# Side-chain replacements in a minibinder against Hsp31

The target was molecular chaperone Hsp31 and glyoxalase 3.

Target sequence: MRKLMVINTNTEYYPGTNHKTGLWIGELVHFYDVFNGSDIEVDIYSVDGSDIPIDPLSTSPLMLDALTKSYMEDAHFMAKLKQAPAFTSADISDYDGVYFTGGHGVMFDFPDNMELKQLIARMDKEGKVIASVCHGTAALLNVEDEWLKDRSVAGFSNMEEKLAGKTNLVPFLLETELKKSGAKYEKALLPYTSKVVVDKNVITGQNPQSPKGVGKAVLKYLQQ

Starting binder sequence: LEEFLRVVRSPDGREMFRKSDEVLDALEAADPTIFDGLDISSREEYERTMIRLVRAWGELKRR

Predicted starting complex, target first:
Amino acid sequence: MRKLMVINTNTEYYPGTNHKTGLWIGELVHFYDVFNGSDIEVDIYSVDGSDIPIDPLSTSPLMLDALTKSYMEDAHFMAKLKQAPAFTSADISDYDGVYFTGGHGVMFDFPDNMELKQLIARMDKEGKVIASVCHGTAALLNVEDEWLKDRSVAGFSNMEEKLAGKTNLVPFLLETELKKSGAKYEKALLPYTSKVVVDKNVITGQNPQSPKGVGKAVLKYLQQ
Amino acid sequence: LEEFLRVVRSPDGREMFRKSDEVLDALEAADPTIFDGLDISSREEYERTMIRLVRAWGELKRR
């Protein structure tokens, strides 16, 4: 049985504010659903073992698609978010890869987490899948010196961040920091259009439109 | 849709999206409110926003 670890933010509010943030729920659902009916098990984790908050903007009528809505109406699935274990409770040797969801909340609990850096370095050394989407690519920053150098990655673009109106609330611009780390950053020409970058075992998606494509690329990688 | 495709495929559109960091910085420097009230919540609003930004870039270049 192959297994994937999905790691989600616990950050509910932009620090120092009462503005809500959290998981962009479609980025979990569209990835998770790719493996439905497969022999690959997908286990949902959080950073610190508390509830996974959902960014209310990701559930707006204009953002919420039929698939995501159906999963949000599934009480068994939604219960996984309220008591999501910390990823540090997992036996990493049981997993064939990791996927980092996005939403702006991850900008506050992914990039400075030493256990996350160690998990990524170990999985990479073992040739396991390292996947992310949107802001979740922030988890790949500063894993080790020059770890991102010359790796091709996608992540939430500077243009997308300006269009989202959150540039003054995030601690840094993800595209800028990925480029500073020496990564070969790739993006779609138009913002909010699907872009998936595959560089060996590192599989990254740009935005909320990309999680299904990331999931399909991960499935393909595991089936080869 | 026809106007959207024509504008984003224009020389100004291709330049803006290819060099977005530089263009967006220049637009914001010229008008600090350029990104206020942006609406990408629907396909129609998304297209309108992209057209507006490309046209703003073209006007800024020509001063």
């Amino acid at each position: 049985m192959r297994k994937l670890m999905v790691i989600n933010t616990n950050t509910e509010y932009y620090p120092g504010t009462n503005h809500k943030t959290g998981l962009w729920i479609g980025e979990l659902v569209h990835f998770y659903d790719v493996f439905n009916g497969s022999d690959i098990e997908v286990d949902i984790y959080s950073v610190d073992g508390s509830d996974i908050p959902i960014d209310p903007l990701s559930t707006s009528p204009l953002m919420l698609d039929a698939l995501t809505k159906s999963y949000m109406e599934d009480a068994h699935f939604m219960a996984k978010l309220k008591q999501a274990p910390a990823f540090t409770s997992a036996d990493i040797s049981d997993y064939d890869g990791v996927y980092f969801t996005g939403g702006h909340g991850v900008m506050f609990d992914f990039p400075d987490n030493m256990e996350l850096k160690q998990l990524i370095a170990r999985m990479d050394k073992e040739g396991k899948v390292i996947a992310s989407v949107c802001h979740g690519t922030a988890a790949l920053l500063n894993v080790e010196d020059e770890w991102l150098k010359d790796r091709s990655v996608a992540g939430f673009s500077n243009m997308e961040e300006k269009l989202a109106g959150k540039t003054n609330l995030v601690p840094f611009l993800l595209e800028t920091e990925l480029k500073k780390s020496g990564a070969k950053y790739e993006k779609a020409l138009l913002p909010y259009t699907s872009k998936v970058v595959v560089d060996k075992n590192v599989i990254t998606g740009q935005n909320p439109q990309s999680p299904k494509g990331v999931g399909k690329a991960v499935l393909k990688y595991l089936q080869q | 849709l026809e106007e959207f495709l024509r504008v984003v495929r224009s020389p100004d559109g291709r330049e803006m999206f290819r060099k977005s960091d530089e263009v967006l910085d220049a637009l914001e420097a010229a008008d600090p409110t350029i990104f206020d009230g942006l609406d990408i919540s629907s396909r129609e609003e998304y297209e309108r926003t992209m057209i507006r930004l490309v046209r703003a870039w073209g006007e800024l270049k020509r001063r």

All structures and changes in binding described here were predicted by computation, and none was checked by experiment.

1. Ser41Phe, in a binder loop, was favored by the calculation over the starting sequence. The serine had only grazed target Leu62, whereas the phenylalanine rested against target Met63. A large nonpolar ring probably reached a hydrophobic surface that the short, polar serine could make little use of. This candidate became the parent sequence, the basis for further replacements and comparisons.

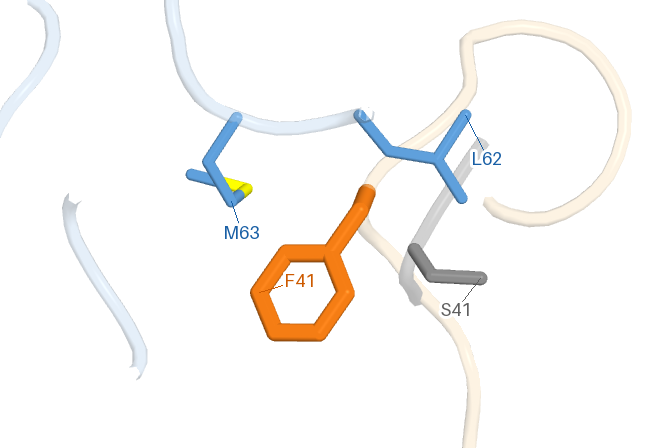
Ser41Phe is shown near target Leu62 and Met63, with the old side chain in gray, the new one in orange and target residues in blue. In every panel, a dashed line is a polar contact in that particular model; only those that persist from model to model count as bonds in the text.

2. The calculation disfavored Phe17Tyr, in the binder's second helix. Phe17 had lain against a nonpolar patch formed by target Met159, Leu189, Leu190 and Pro191. The tyrosine could not be placed reliably, so its contacts were unknown, but its hydroxyl may have been costly to bury among such side chains. The parent sequence kept Phe17.

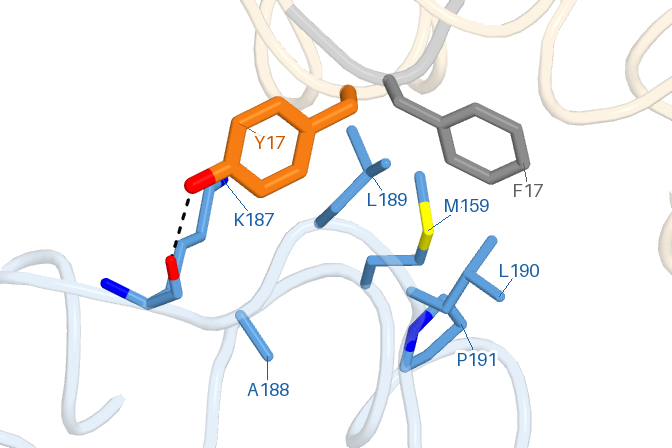
Phe17Tyr is shown with target Met159 and the stretch from Lys187 to Pro191.

3. Leu53Met, in the binder's fourth helix, was disfavored and was not carried forward. Leucine and methionine each made only marginal contact with target Leu163, so the interface offered no clear explanation. The branched leucine may simply have fitted the binder's own structure better than the more flexible methionine.

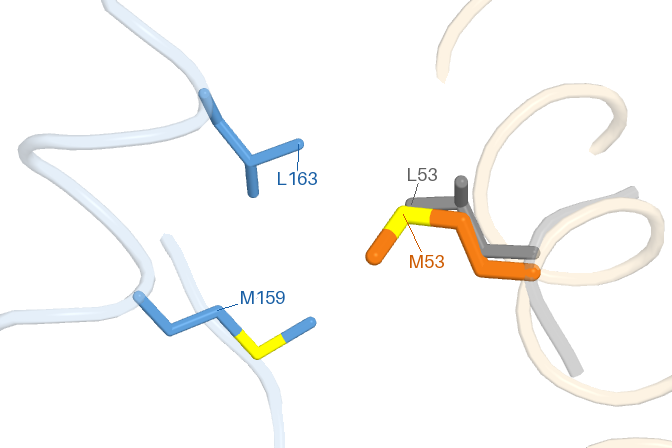
Leu53Met is shown beside target Met159 and Leu163.

4. Phe17Pro, in the second helix, was strongly disfavored by the calculation. No dependable bound arrangement emerged for this candidate. Proline lacks the aromatic ring that had covered target Met159, Leu189, Leu190 and Pro191, and it cannot donate the backbone hydrogen bond that a helix normally uses. Lost packing and a distorted helix could both have contributed, and Phe17 stayed.

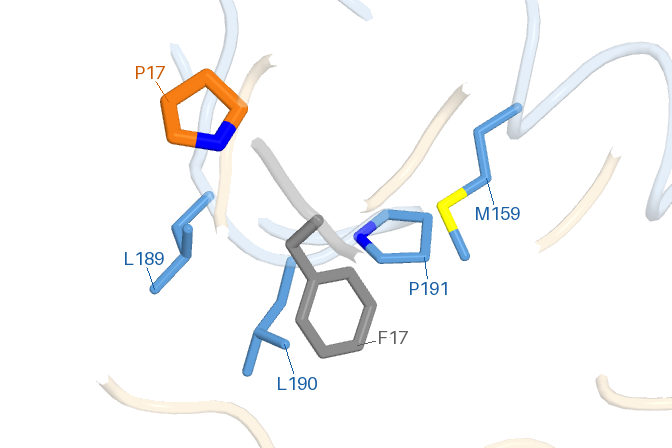
Phe17Pro is overlaid on the pose of the parent sequence, with target Met159, Leu189, Leu190 and Pro191.

5. A candidate combining Ser20Gln, in the loop after the second helix, with Met50Leu, in the fourth helix, was favored. Ser20 had touched target Met159 and formed a hydrogen bond with target Lys187. The longer glutamine kept these interactions, lay against Lys187 and reached the backbone of target Leu189 with a further hydrogen bond. At binder position 50, leucine retained methionine's contact with target Pro191 but gave up the one with Leu163. The glutamine's reach was a plausible source of the gain, but neither replacement was tried alone, so the credit could not be divided. Both entered the parent sequence.

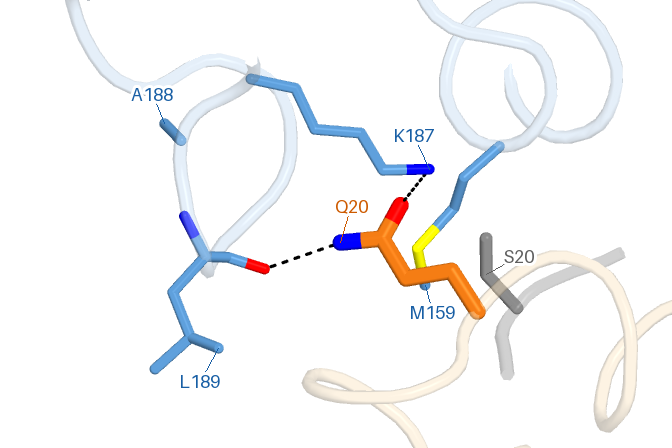
Ser20Gln is shown with target Met159, Lys187, Ala188 and Leu189.

6. Ser42Asp, a loop replacement, was disfavored by the calculation. Neither side chain had a lasting contact with the target. Elsewhere, binder Ile40 gained a contact with target Leu163, while binder Gln20 lost its hydrogen bond to the backbone of target Leu189. The new charge may have acted indirectly, altering the loop and the way the binder sat. Ser42 was retained.

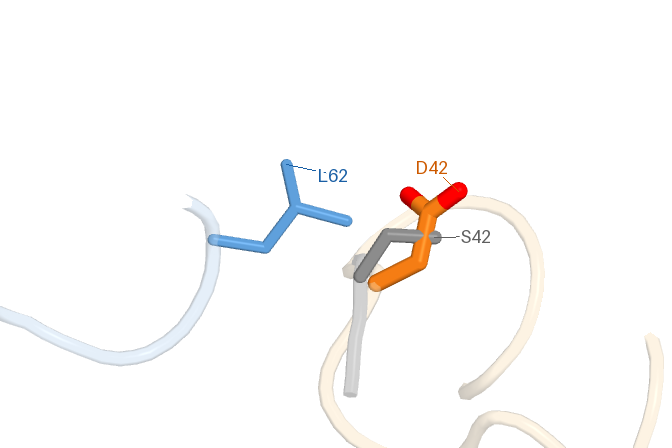
Ser42Asp is shown with target Leu62.

7. The calculation strongly disfavored Gln20Tyr, in the loop between the second and third helices. The tyrosine lay against target Asn158, Met159, Glu175 and Lys187 and formed a hydrogen bond with Glu175, but glutamine's hydrogen bonds to Lys187 and the Leu189 backbone were gone. Touching more of the target apparently did not make up for losing those polar partners or for accommodating a rigid ring. The parent sequence was unchanged.

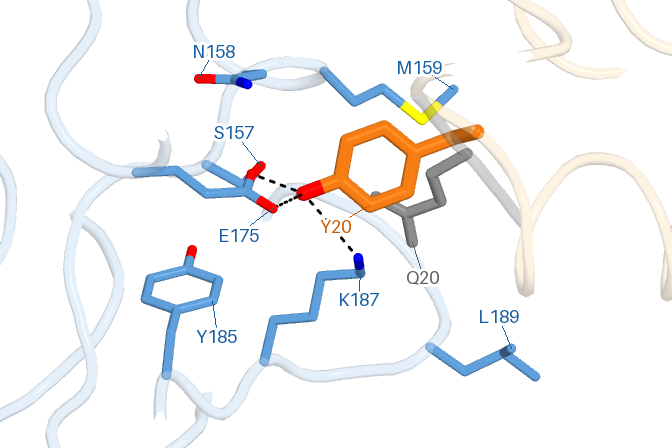
Gln20Tyr is shown among target residues including Asn158, Met159, Glu175, Lys187 and Leu189.

8. Gln20Trp, at the same loop position, was also strongly disfavored. Its placement was too uncertain for contacts to be assigned. Together with the tyrosine result, this suggested that a bulky aromatic group was a poor substitute for a slender amide able to hydrogen bond with target Lys187 and the Leu189 backbone. Gln20 remained.

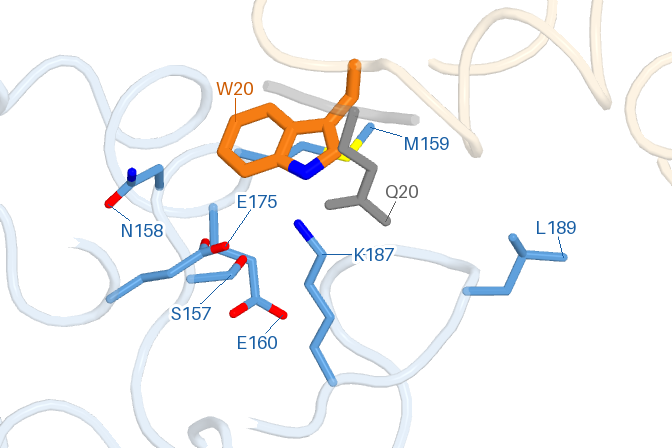
Gln20Trp is shown with target Ser157 through Glu160, Glu175, Lys187 and Leu189.

9. Arg18Phe in the second helix and Asp21Ser in the third, made together, were strongly disfavored by the calculation. In the parent sequence, Arg18 only brushed target Leu189, while Asp21 touched target Asn158 and formed a hydrogen bond with it, despite lying near the like-charged target Glu175. The candidate gave no trustworthy model of binding. Disturbing the Asn158 interaction or exchanging a charged residue for a nonpolar ring might have been responsible, but the effects could not be separated. Neither replacement was kept.

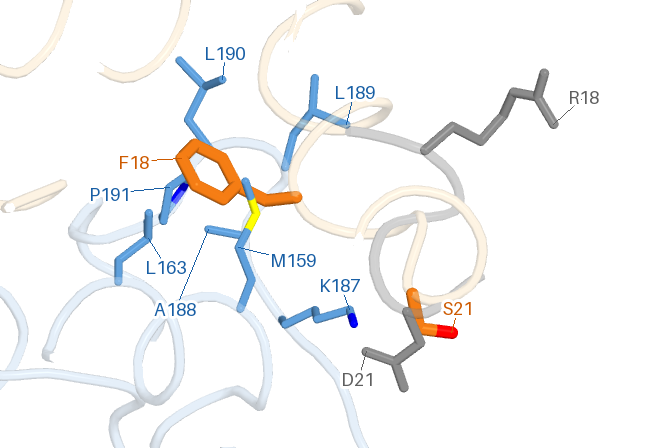
Arg18Phe and Asp21Ser are overlaid on the pose of the parent sequence, with target Met159, Leu163 and Lys187 through Pro191.

10. Thr49Phe, in the fourth helix, was strongly disfavored and was set aside. The threonine had been just within reach of target Leu163, and the position of the phenylalanine could not be established. One possibility was that the ring had too little room and crowded either the interface or the binder itself. A nearby nonpolar target residue was thus no guarantee that a larger hydrophobic side chain would help.

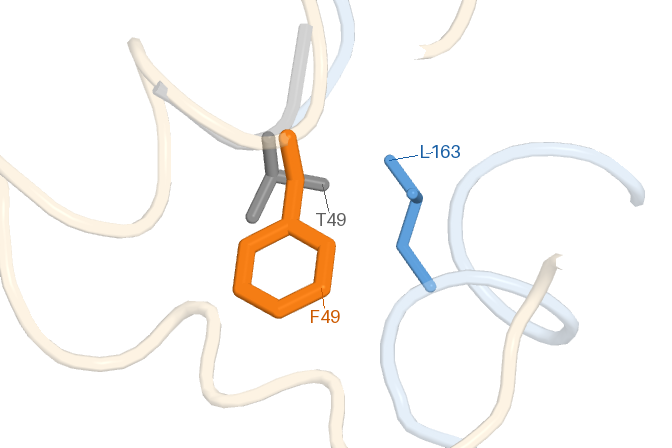
Thr49Phe is shown next to target Leu163.

11. The calculation favored Leu24Met, in the third helix. Both side chains sat against target Met159 and Lys162, so no new partner accounted for the difference. The unbranched methionine may have conformed more closely to Met159 and to the hydrocarbon portion of Lys162. Met24 joined the parent sequence.

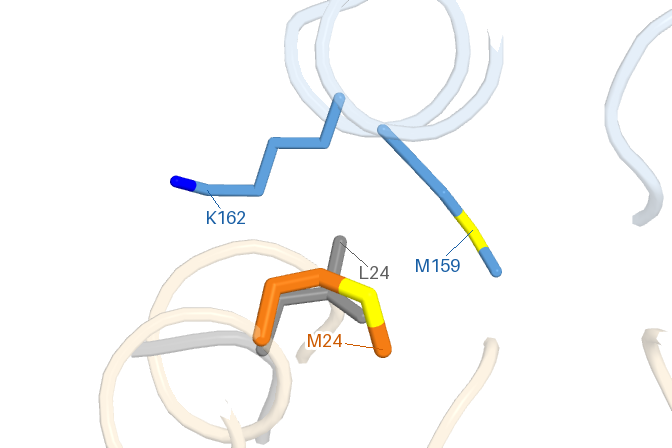
Leu24Met is shown with target Met159 and Lys162.

12. The pairing of Met24Asp, in the third helix, with Leu38Val, in the following loop, was strongly disfavored. Asp24 still touched target Lys162 but lost methionine's contact with target Met159, and no salt bridge appeared in exchange. Val38 preserved leucine's contact with target Leu163, which binder Phe35 now reached as well. Placing a short, charged side chain beside Met159 seemed the likelier problem, although a cost from the smaller valine could not be excluded. The parent sequence kept Met24 and Leu38.

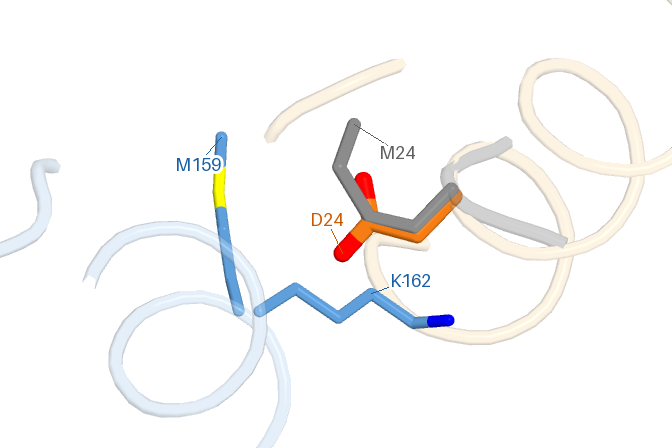
Met24Asp is shown beside target Met159 and Lys162.

13. Glu45Gly, in the fourth helix, was favored by the calculation. Neither residue engaged the target consistently, and the contacts left the result unexplained. Glycine usually destabilizes helices, so this outcome was no basis for a general rule, though a change in local charge or flexibility may have mattered. Gly45 was carried forward.

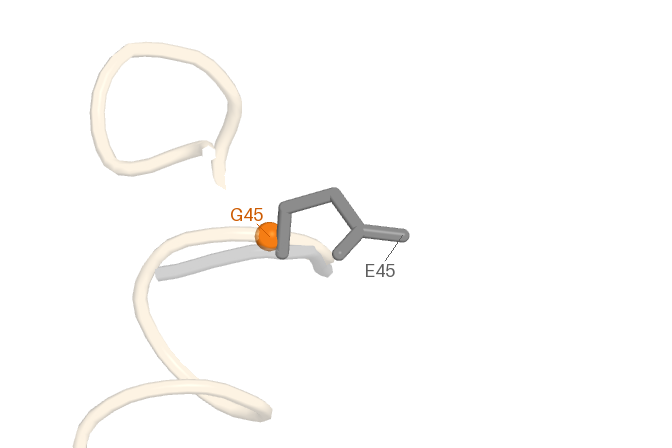
Glu45Gly is shown with no target residue near enough to be drawn.

14. Asp25Glu in the third helix together with Tyr46Val in the fourth was disfavored. Asp25 had a glancing contact with target Lys162 that glutamate did not maintain. Tyr46 had rested against target Pro191 and Tyr192 and formed a hydrogen bond with the Pro191 backbone, whereas valine kept only the Tyr192 contact. The changes spread further: binder Phe17 lost target Pro191, and binder Gln20 lost its packing against Lys187 and its hydrogen bond to the Leu189 backbone. New contacts from binder Ile40 to target Ala164 and from binder Phe41 to target Leu62 apparently did not compensate. The pattern suggested a looser hold on the target loop around Pro191, and both replacements were dropped.

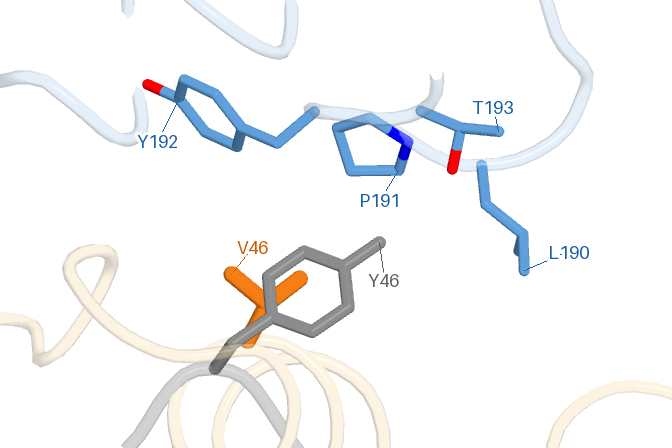
Tyr46Val is shown with target Leu190, Pro191, Tyr192 and Thr193.

15. Gln20Arg, in the loop after the second helix, was strongly disfavored by the calculation. Arginine still lay against target Met159 and Lys187, and it formed hydrogen bonds with the backbone of target Ala188 and Leu189. However, it lost glutamine's hydrogen bond to Lys187 and brought a positive charge close to that lysine. Repulsion probably outweighed the backbone interactions, and Gln20 was retained.

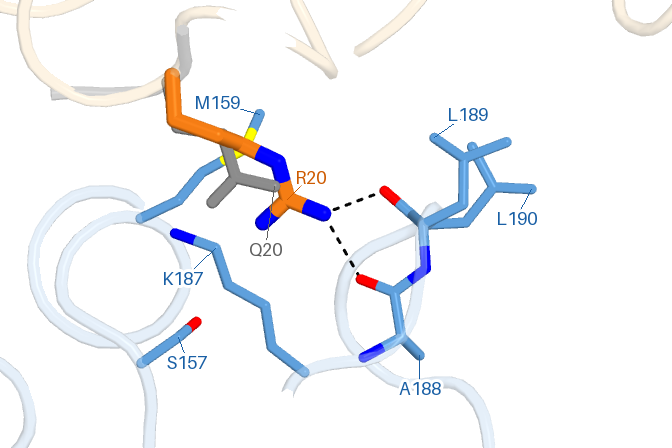
Gln20Arg is shown with target Ser157, Met159 and Lys187 through Leu190.

16. Asp25Glu alone, in the third helix, was essentially neutral in the calculation. The faint contact with target Lys162 disappeared, and binder Met16 gained one with target Met159. Because this replacement made little difference by itself, Tyr46Val was the probable cause of the decline in candidate 14. The parent sequence kept Asp25.

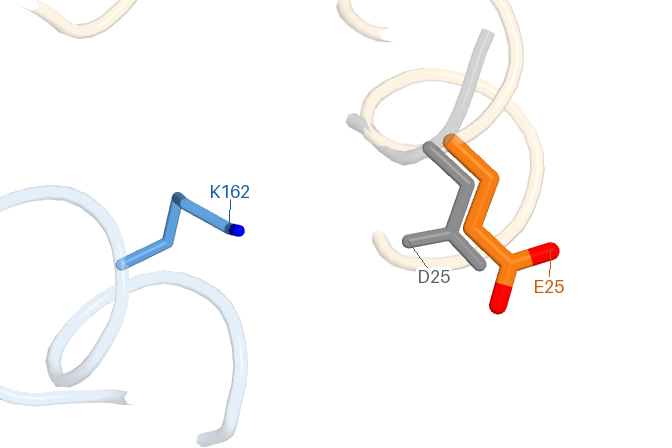
Asp25Glu is shown near target Lys162.

The best design overall was candidate 13, which carried Ser20Gln, Leu24Met, Ser41Phe, Glu45Gly and Met50Leu. The calculation strongly favored it over the starting sequence, and its interface was modelled with confidence.

Final binder sequence: LEEFLRVVRSPDGREMFRKQDEVMDALEAADPTIFDGLDIFSREGYERTLIRLVRAWGELKRR

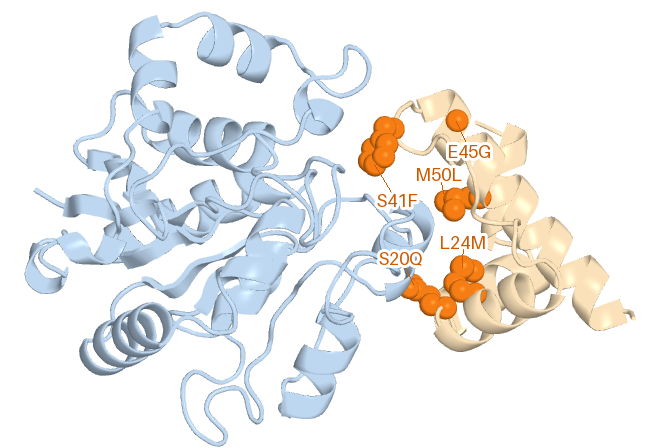
The whole final complex is shown with the target in pale blue, the binder in pale orange and the side chains that differ from the start as orange spheres.

Overall, the predictions favored a binder that covered the target's nonpolar side chains with hydrophobic and aromatic residues. Binder Phe17 spanned target Met159 and Leu189 through Pro191, flanked by binder Phe4 on Leu190 and binder Leu50 on Pro191. Binder Tyr46 supplied both a ring against target Pro191 and Tyr192 and a hydrogen bond to the target backbone. Flexible methionine was preferred to leucine at binder position 24, beside target Met159 and Lys162. In the binder's long loop, Phe35, Leu38 and Ile40 gathered around target Leu163, while phenylalanine was preferred to serine at position 41, where it reached target Met63 and Tyr192.

The favored design also had well-matched polar groups. At binder position 20, a neutral glutamine formed hydrogen bonds with target Lys187 and the Leu189 backbone. Binder Asp21 formed a hydrogen bond with target Asn158, and binder Glu28, which was never varied, made a salt bridge with target Lys162.

The predictions argued against tyrosine or proline at binder position 17, large aromatic rings or arginine at 20, and phenylalanine at 49. Aspartate at 42 and methionine at 53 were also disfavored, despite having little or no contact with the target. On the less direct evidence of paired replacements, the predictions favored keeping position 24 nonpolar, preserving the hydrogen bond from Asp21 and leaving the tyrosine at 46.